Interviewer: The target is a Knr4/Smi1-like domain-containing protein from Streptomyces.

Target sequence: MYKELITRYAGGVDIAFSAPVTEGALSEAAKALGHPVPHDLASVLRESDGIVGEYGYHLVSPLETIVQRNLELRSSYSELYMAFDQLLFFSDITGNGDLFGTVLVPGQFHQVFFWDHESDSRRWAAPSIAEFMERWLTGVIEEQLDC

Starting minibinder: MSRRELVEEAARILRESDSVREAKSRLSAYGLNLFEGEDKYVVIDNDGNLVYETDEEDDEIHIERLRRRR

The two are predicted to dock like this:
């Protein structure tokens, strides 16, 4: 269902899909992350292992990239950044180092937050991953975040 | 510091800070992270536990103040 929605909202923008992730891959990712892959993100990945947008950036990154990036951010020390353990970043679609992620709070991990890598601001972007993708593809999210 | 004391300190920081930047800096001294939600500010510790969130009714004026003074 996500592929149909994304194709509809893309409106002629090039979007590329990949083969679905396996349940084994999701299980290994959860083991590596130390928590489950959030249900809504896993549902997207079960339809396509990543969704490529303009200029090769990812509306949703491949599962392996999600795991690798988040483990790197969570283990990296920076005096300039708050901790990253409470987020799971899944998109680099802006192309400038900023990221979108789900917040890892029980009952909240469908909410999408925008991380501005320059200021370390963490701002609510969408009530779900599906809504994030719609808002991005229709230009709403850039106006909402003033980016 | 006890859990209760941490919650009280987070609430105080959000009420007293003049900007989001100031609030972030003061919260970080306690291992706390500021998230700007749809209609509220949310404070989450380094382990992902919710510590404090602003109340819709009492904090609308404070939320507006902080947003204006980023």
């Amino acid at each position: 269902m996500y592929k149909e929605l994304i194709t509809r909202y893309a409106g002629g923008v090039d979007i590329a899909f990949s083969a679905p992730v396996t349940e084994g891959a999701l299980s290994e990712a959860a083991k590596a992350l130390g928590h489950p892959v959030p249900h809504d993100l896993a549902s997207v990945l079960r339809e396509s292992d990543g969704i490529v947008g303009e200029y090769g950036y990812h509306l949703v990154s491949p599962l392996e990239t999600i795991v690798q990036r988040n483990l790197e951010l969570r283990s990296s020390y920076s005096e300039l950044y708050m901790a990253f353990d409470q987020l799971l970043f899944f998109s680099d679609i802006t192309g400038n180092g900023d990221l979108f992620g789900t917040v890892l709070v029980p009952g909240q991990f469908h909410q999408v937050f925008f991380w501005d890598h320059e200021s370390d601001s963490r701002r609510w972007a969408a009530p779900s991953i599906a809504e994030f993708m719609e808002r991005w593809l229709t230009g709403v999210i850039e106006e909402q975040l003033d980016c | 510091m006890s859990r209760r004391e941490l919650v009280e300190e987070a609430a105080r920081i959000l009420r007293e800070s003049d900007s989001v930047r100031e609030a972030k800096s003061r919260l970080s001294a306690y291992g706390l992270n500021l998230f700007e939600g749809e209609d509220k500010y949310v404070v989450i510790d380094n382990d992902g536990n919710l510590v404090y969130e602003t109340d819709e009714e009492d904090d609308e004026i404070h939320i507006e103040r902080l947003r204006r003074r980023r």

Every structure and binding outcome here is predicted from modelled complexes rather than measured.

The first step swaps Asn33Ala in the binder's first strand. The starting design has no reliable placement on the target, so Asn33 has no known partners. Would this hurt binding?

Designer: No, likely no real effect. The placement stays uncertain, and the starting design remains the current lead.

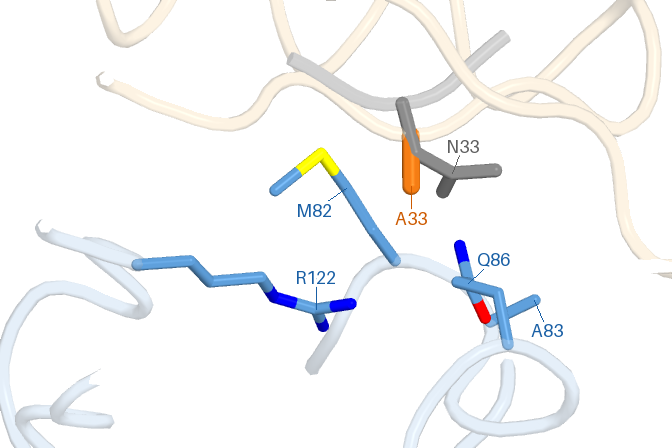
Asn33Ala near target Met82, Ala83, Gln86 and Arg122, with the old side chain gray, the new one orange and target residues blue. In every panel, a dashed line is a polar contact in that particular model; some don't hold up in repeat predictions, and the text doesn't count them.

Interviewer: Where does Ile44Val, in the second strand, stand against the current lead?

Designer: About level in the prediction. Removing a methyl group leaves the placement unresolved, and Ile44 stays.

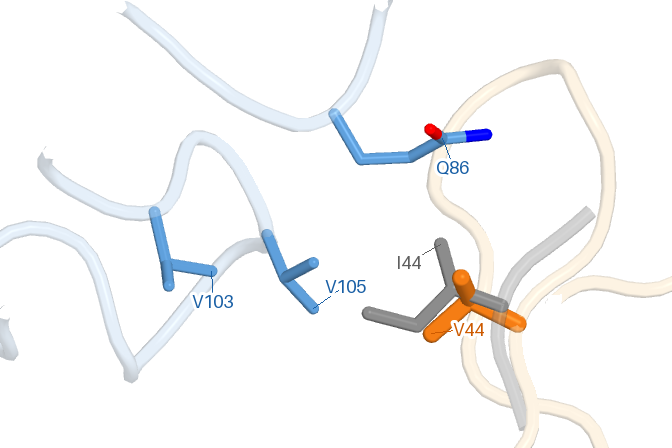
Ile44Val with target Gln86, Val103 and Val105.

Interviewer: What is the impact of Phe35Glu, in the first strand?

Designer: Predicted binding strength decreases. Trading an aromatic ring for a charge may remove useful hydrophobic surface, though there are no dependable contacts to confirm that.

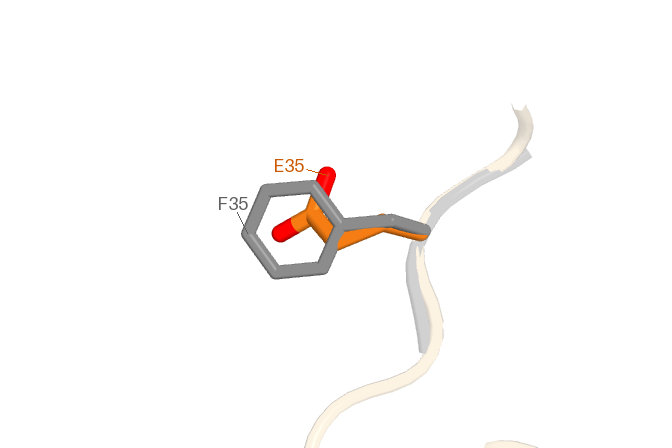
Phe35Glu, with no target residue close enough to draw.

Interviewer: Gain, loss or no change from Asn33Ser with Glu36Arg, on the same strand?

Designer: A predicted loss. One swap shortens a polar side chain and the other reverses a charge, but their effects can't be separated.

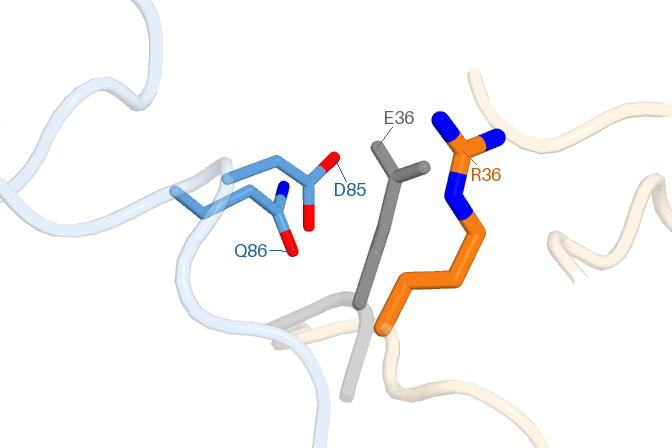
Glu36Arg with target Asp85 and Gln86.

Interviewer: Up, down or flat for Ile44Lys plus the loop swaps Leu50Phe and Glu57Asp?

Designer: Down, as modelled. The binder still finds no clear position, so the cause is unknown.

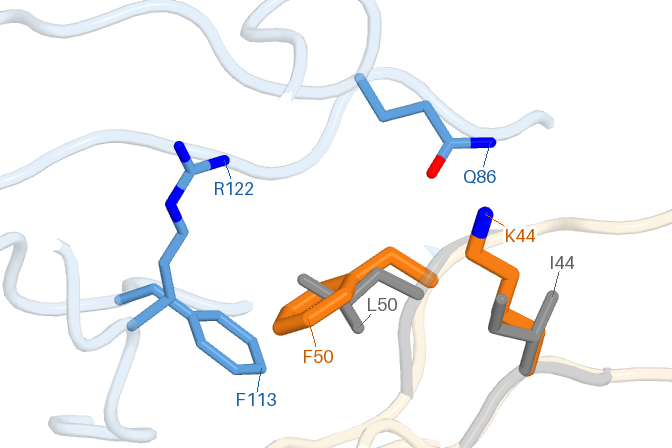
Ile44Lys and Leu50Phe with target Gln86, Phe113 and Arg122.

Interviewer: Would Asn33Asp, with Gly37Arg and Arg70Met in loops, hurt binding?

Designer: Yes, it's predicted to hurt. Losing glycine could restrict the loop after the first strand, but that is a guess without a trustworthy complex.

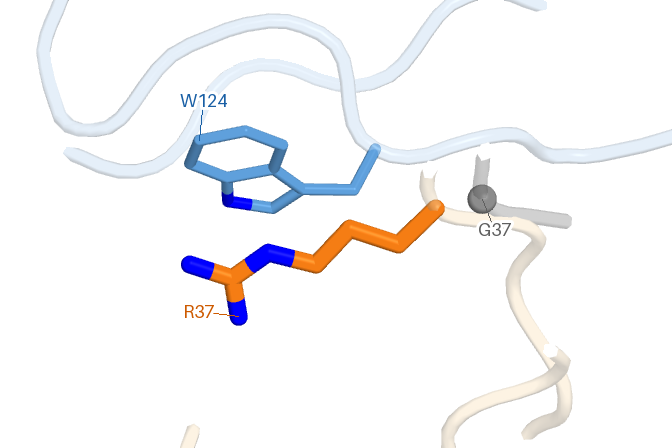
Gly37Arg with target Trp124.

Interviewer: Where does Glu36Phe alone stand?

Designer: Behind the current lead in the prediction. The placement remains uncertain, so I can't say why the ring fares worse. The starting sequence still leads.

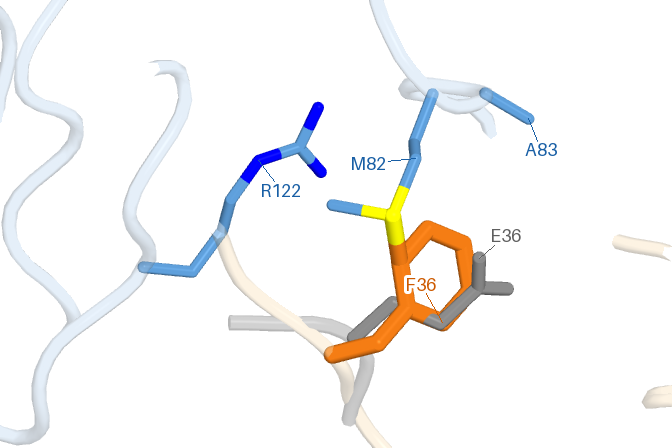
Glu36Phe with target Met82, Ala83 and Arg122.

Interviewer: Neither Ile44 nor the loop residue Glu56 has an established partner. What is the impact of Ile44Leu with Glu56Tyr?

Designer: Predicted binding strength increases, and this becomes the current lead. The binder now settles into a defined position, with Leu44 against target Gln86 and Tyr56 making no lasting contact. Leucine branches farther from the backbone and may fit better there, but neither swap can claim the credit alone.

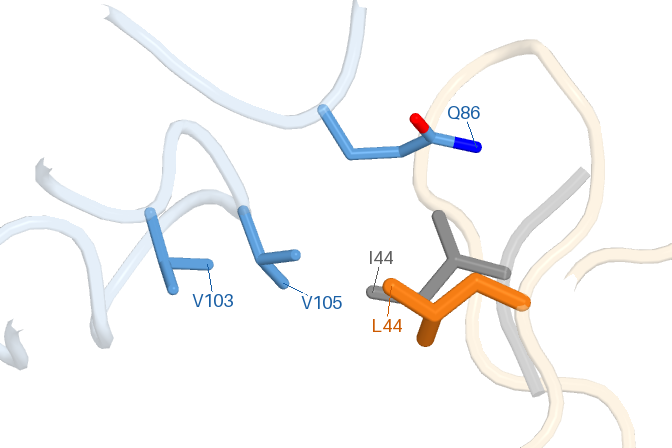
Ile44Leu with target Gln86, Val103 and Val105.

Interviewer: Next come Val7Ala in the first helix and Glu38Pro and Asp39Gly in a loop. Only Glu38 has a steady partner, target Trp124. Gain, loss or no change?

Designer: A large predicted loss, and the defined placement disappears. A smaller residue might loosen the helix's packing, while proline beside glycine might reshape the loop. We keep the current lead.

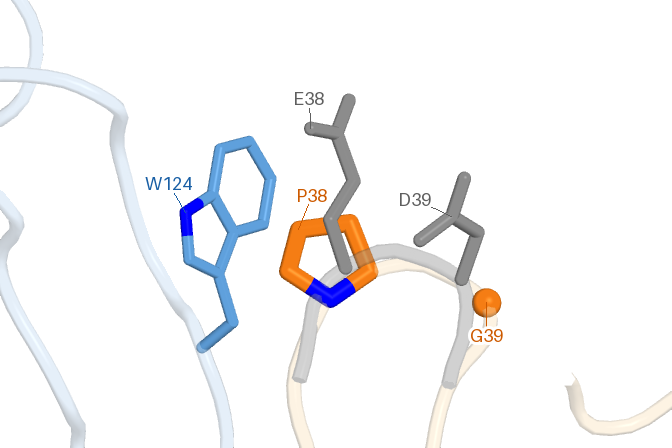
Glu38Pro and Asp39Gly with target Trp124.

Interviewer: Up, down or flat for Glu38Pro by itself, at that same contact with target Trp124?

Designer: Down in the prediction, though less steeply. Pro38 still rests on Trp124, so the contacts don't explain the drop. It suggests the other swaps contributed to the previous loss.

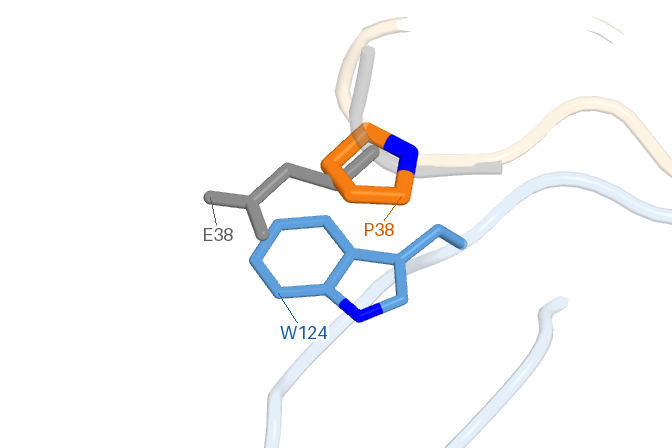
Glu38Pro with target Trp124.

Interviewer: Binder Glu36 forms backbone-to-backbone hydrogen bonds with target Arg122 and Trp124 and lies against Arg123. Leu66, in the third helix, grazes target Ser119 and Ser121, while Arg70 has no steady partner. Would Glu36Asp, Leu66Phe and Arg70Pro hurt?

Designer: Yes, they're predicted to hurt badly, and the placement becomes unreliable. Aspartate favors strands less than glutamate does, so it might disturb that backbone pairing, but the other swaps could also be responsible.

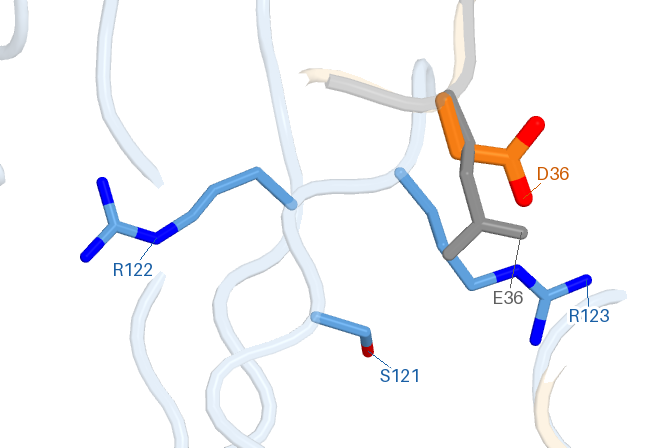
Glu36Asp with target Ser121, Arg122 and Arg123.

Interviewer: Where does Leu66Arg stand, given leucine's light brush with those target serines?

Designer: About level, as modelled. Arg66 holds no steady contact, which suggests the brush matters little. The current lead keeps Leu66.

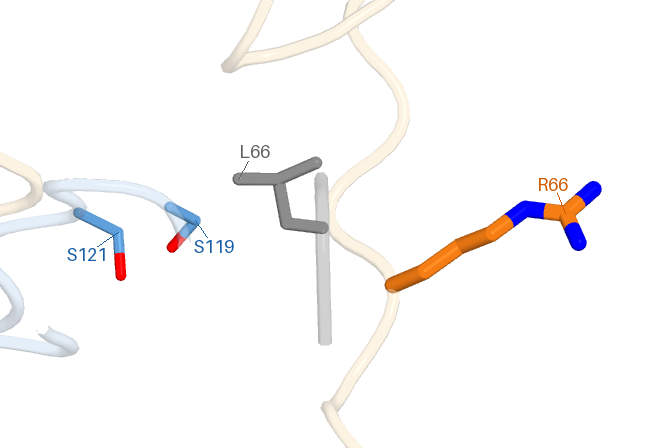
Leu66Arg with target Ser119 and Ser121.

Interviewer: Now Arg4Glu, Glu38Pro and Glu64Ala. Glu38 meets target Trp124, while the other two sit in the first and third helices without steady partners. What is the impact?

Designer: Predicted binding strength increases greatly, and all three enter the current lead. Pro38 stays on Trp124, and Glu4 and Ala64 still have no stable contact. Elsewhere, binder Lys24 gains a hydrogen bond to target Asp120's backbone, and binder Leu34 meets target Met82. Binder Leu44 and Asp45 lose their contacts with target Gln86.

Since Glu38Pro alone fares worse, I infer that the helix swaps, or the combination, help indirectly, perhaps by changing how the binder sits.

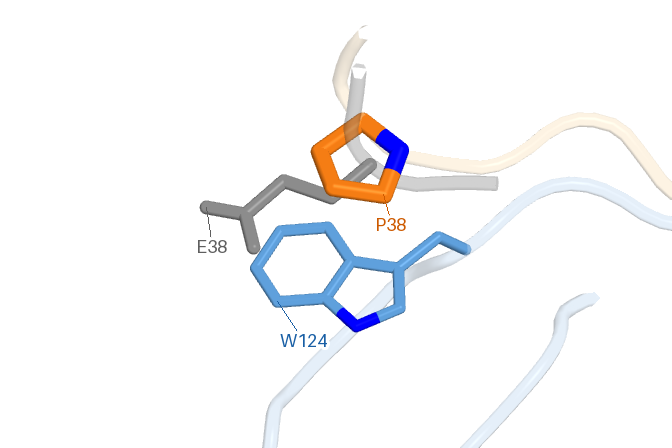
Glu38Pro with target Trp124.

Interviewer: Ser25, in the second helix, has no lasting target contact. Gain, loss or no change from Ser25Arg?

Designer: A predicted gain, and it joins the current lead. Arg25 has no steady partner either, so contacts offer no explanation. Arginine favors helices more than serine does and may steady this one.

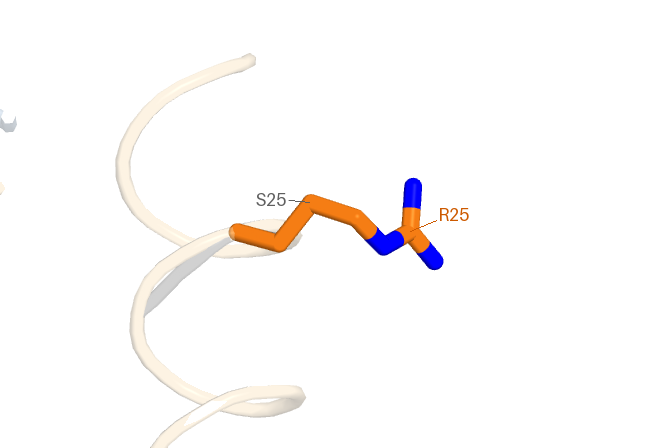
Ser25Arg, with no target residue close enough to draw.

Interviewer: Binder Leu34 lies against target Met82, and Glu36 still pairs with the backbone of target Arg122 and Trp124, beside Arg123. Up, down or flat for Leu34Ile with Glu36Arg?

Designer: Sharply down in the prediction, with no dependable placement left. Arginine might be repelled by the target's arginines, and isoleucine might fit Met82 poorly. Neither effect is isolated, and neither swap is kept.

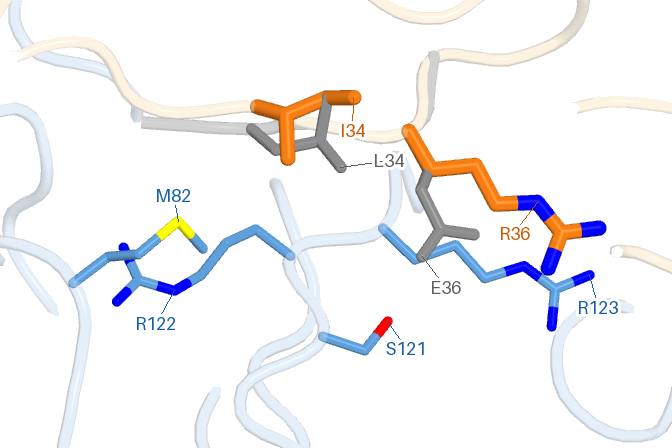
Leu34Ile and Glu36Arg with target Met82, Ser121, Arg122 and Arg123.

Interviewer: Lys24, in the second helix, touches target Met82 and hydrogen-bonds to the backbone of target Ser119 and Asp120. Would Lys24Ala hurt?

Designer: No, it should help, actually, and it becomes the current lead. Ala24 nestles against Met82 and Asp120. Binder Val20 now reaches target Ser121, and binder Arg21 touches target Ser119 and hydrogen-bonds to target Leu80's backbone, while binder Asn33 leaves Met82. The small side chain probably lets the helix approach more closely, outweighing the lost hydrogen bonds.

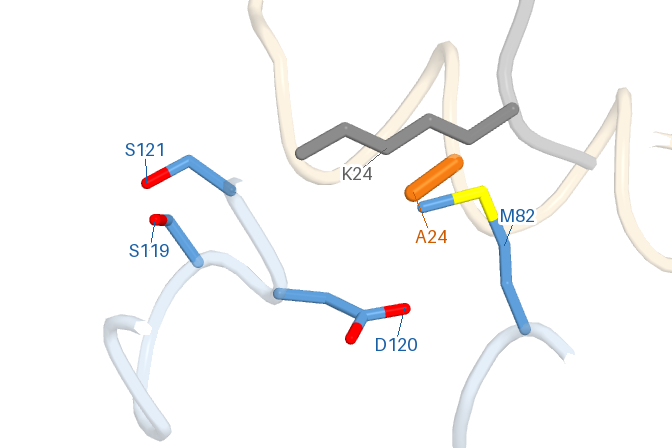
Lys24Ala with target Met82, Ser119, Asp120 and Ser121.

Interviewer: Which design is best overall?

Designer: That one, predicted to bind far better than the start, with a confidently modelled interface. It carries Arg4Glu, Lys24Ala, Ser25Arg, Glu38Pro, Ile44Leu, Glu56Tyr and Glu64Ala.

Final sequence: MSREELVEEAARILRESDSVREAARRLSAYGLNLFEGPDKYVVLDNDGNLVYETDYEDDEIHIARLRRRR

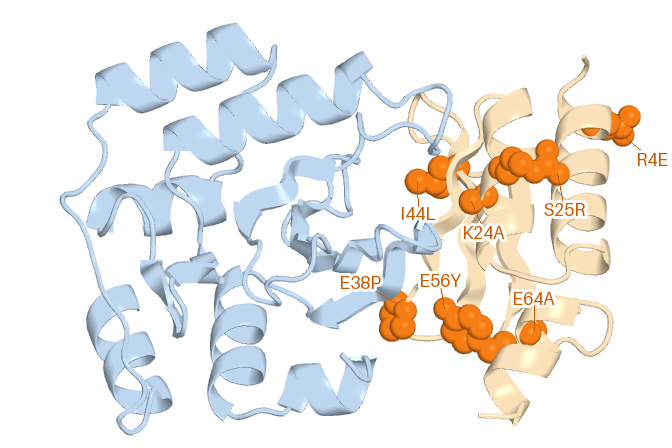
The whole final complex, with the target pale blue, the binder pale orange and side chains that differ from the start as orange spheres.

Interviewer: What does this target want from a binder?

Designer: The predictions favor a strand that pairs with the target's backbone at Arg122 and Trp124. Binder Glu36 does this, its acidic side chain plausibly suiting neighboring Arg123. Hydrophobic residues flank it: Leu34 on target Met82, Phe35 on target Leu87, Phe113 and Arg122, and Pro38 on Trp124, although proline appears in an improvement only alongside other swaps.

They also favor a helix lying close to the target's loops, with small Ala24 and Ser28 against Met82, Val20 against Ser121, and Arg21 and Ser28 hydrogen-bonding to the backbone of target Leu80 and Tyr81, respectively. Along the edge, binder Asn33 hydrogen-bonds to target Gln86 and Ala83's backbone, and the backbones of binder Asp45 and Asn46 also bond to Gln86.

The predictions argue against a long lysine at binder position 24, an acid at 35, and replacing Glu36. Every variant lacking that glutamate fares worse, though only Glu36Phe is tried alone.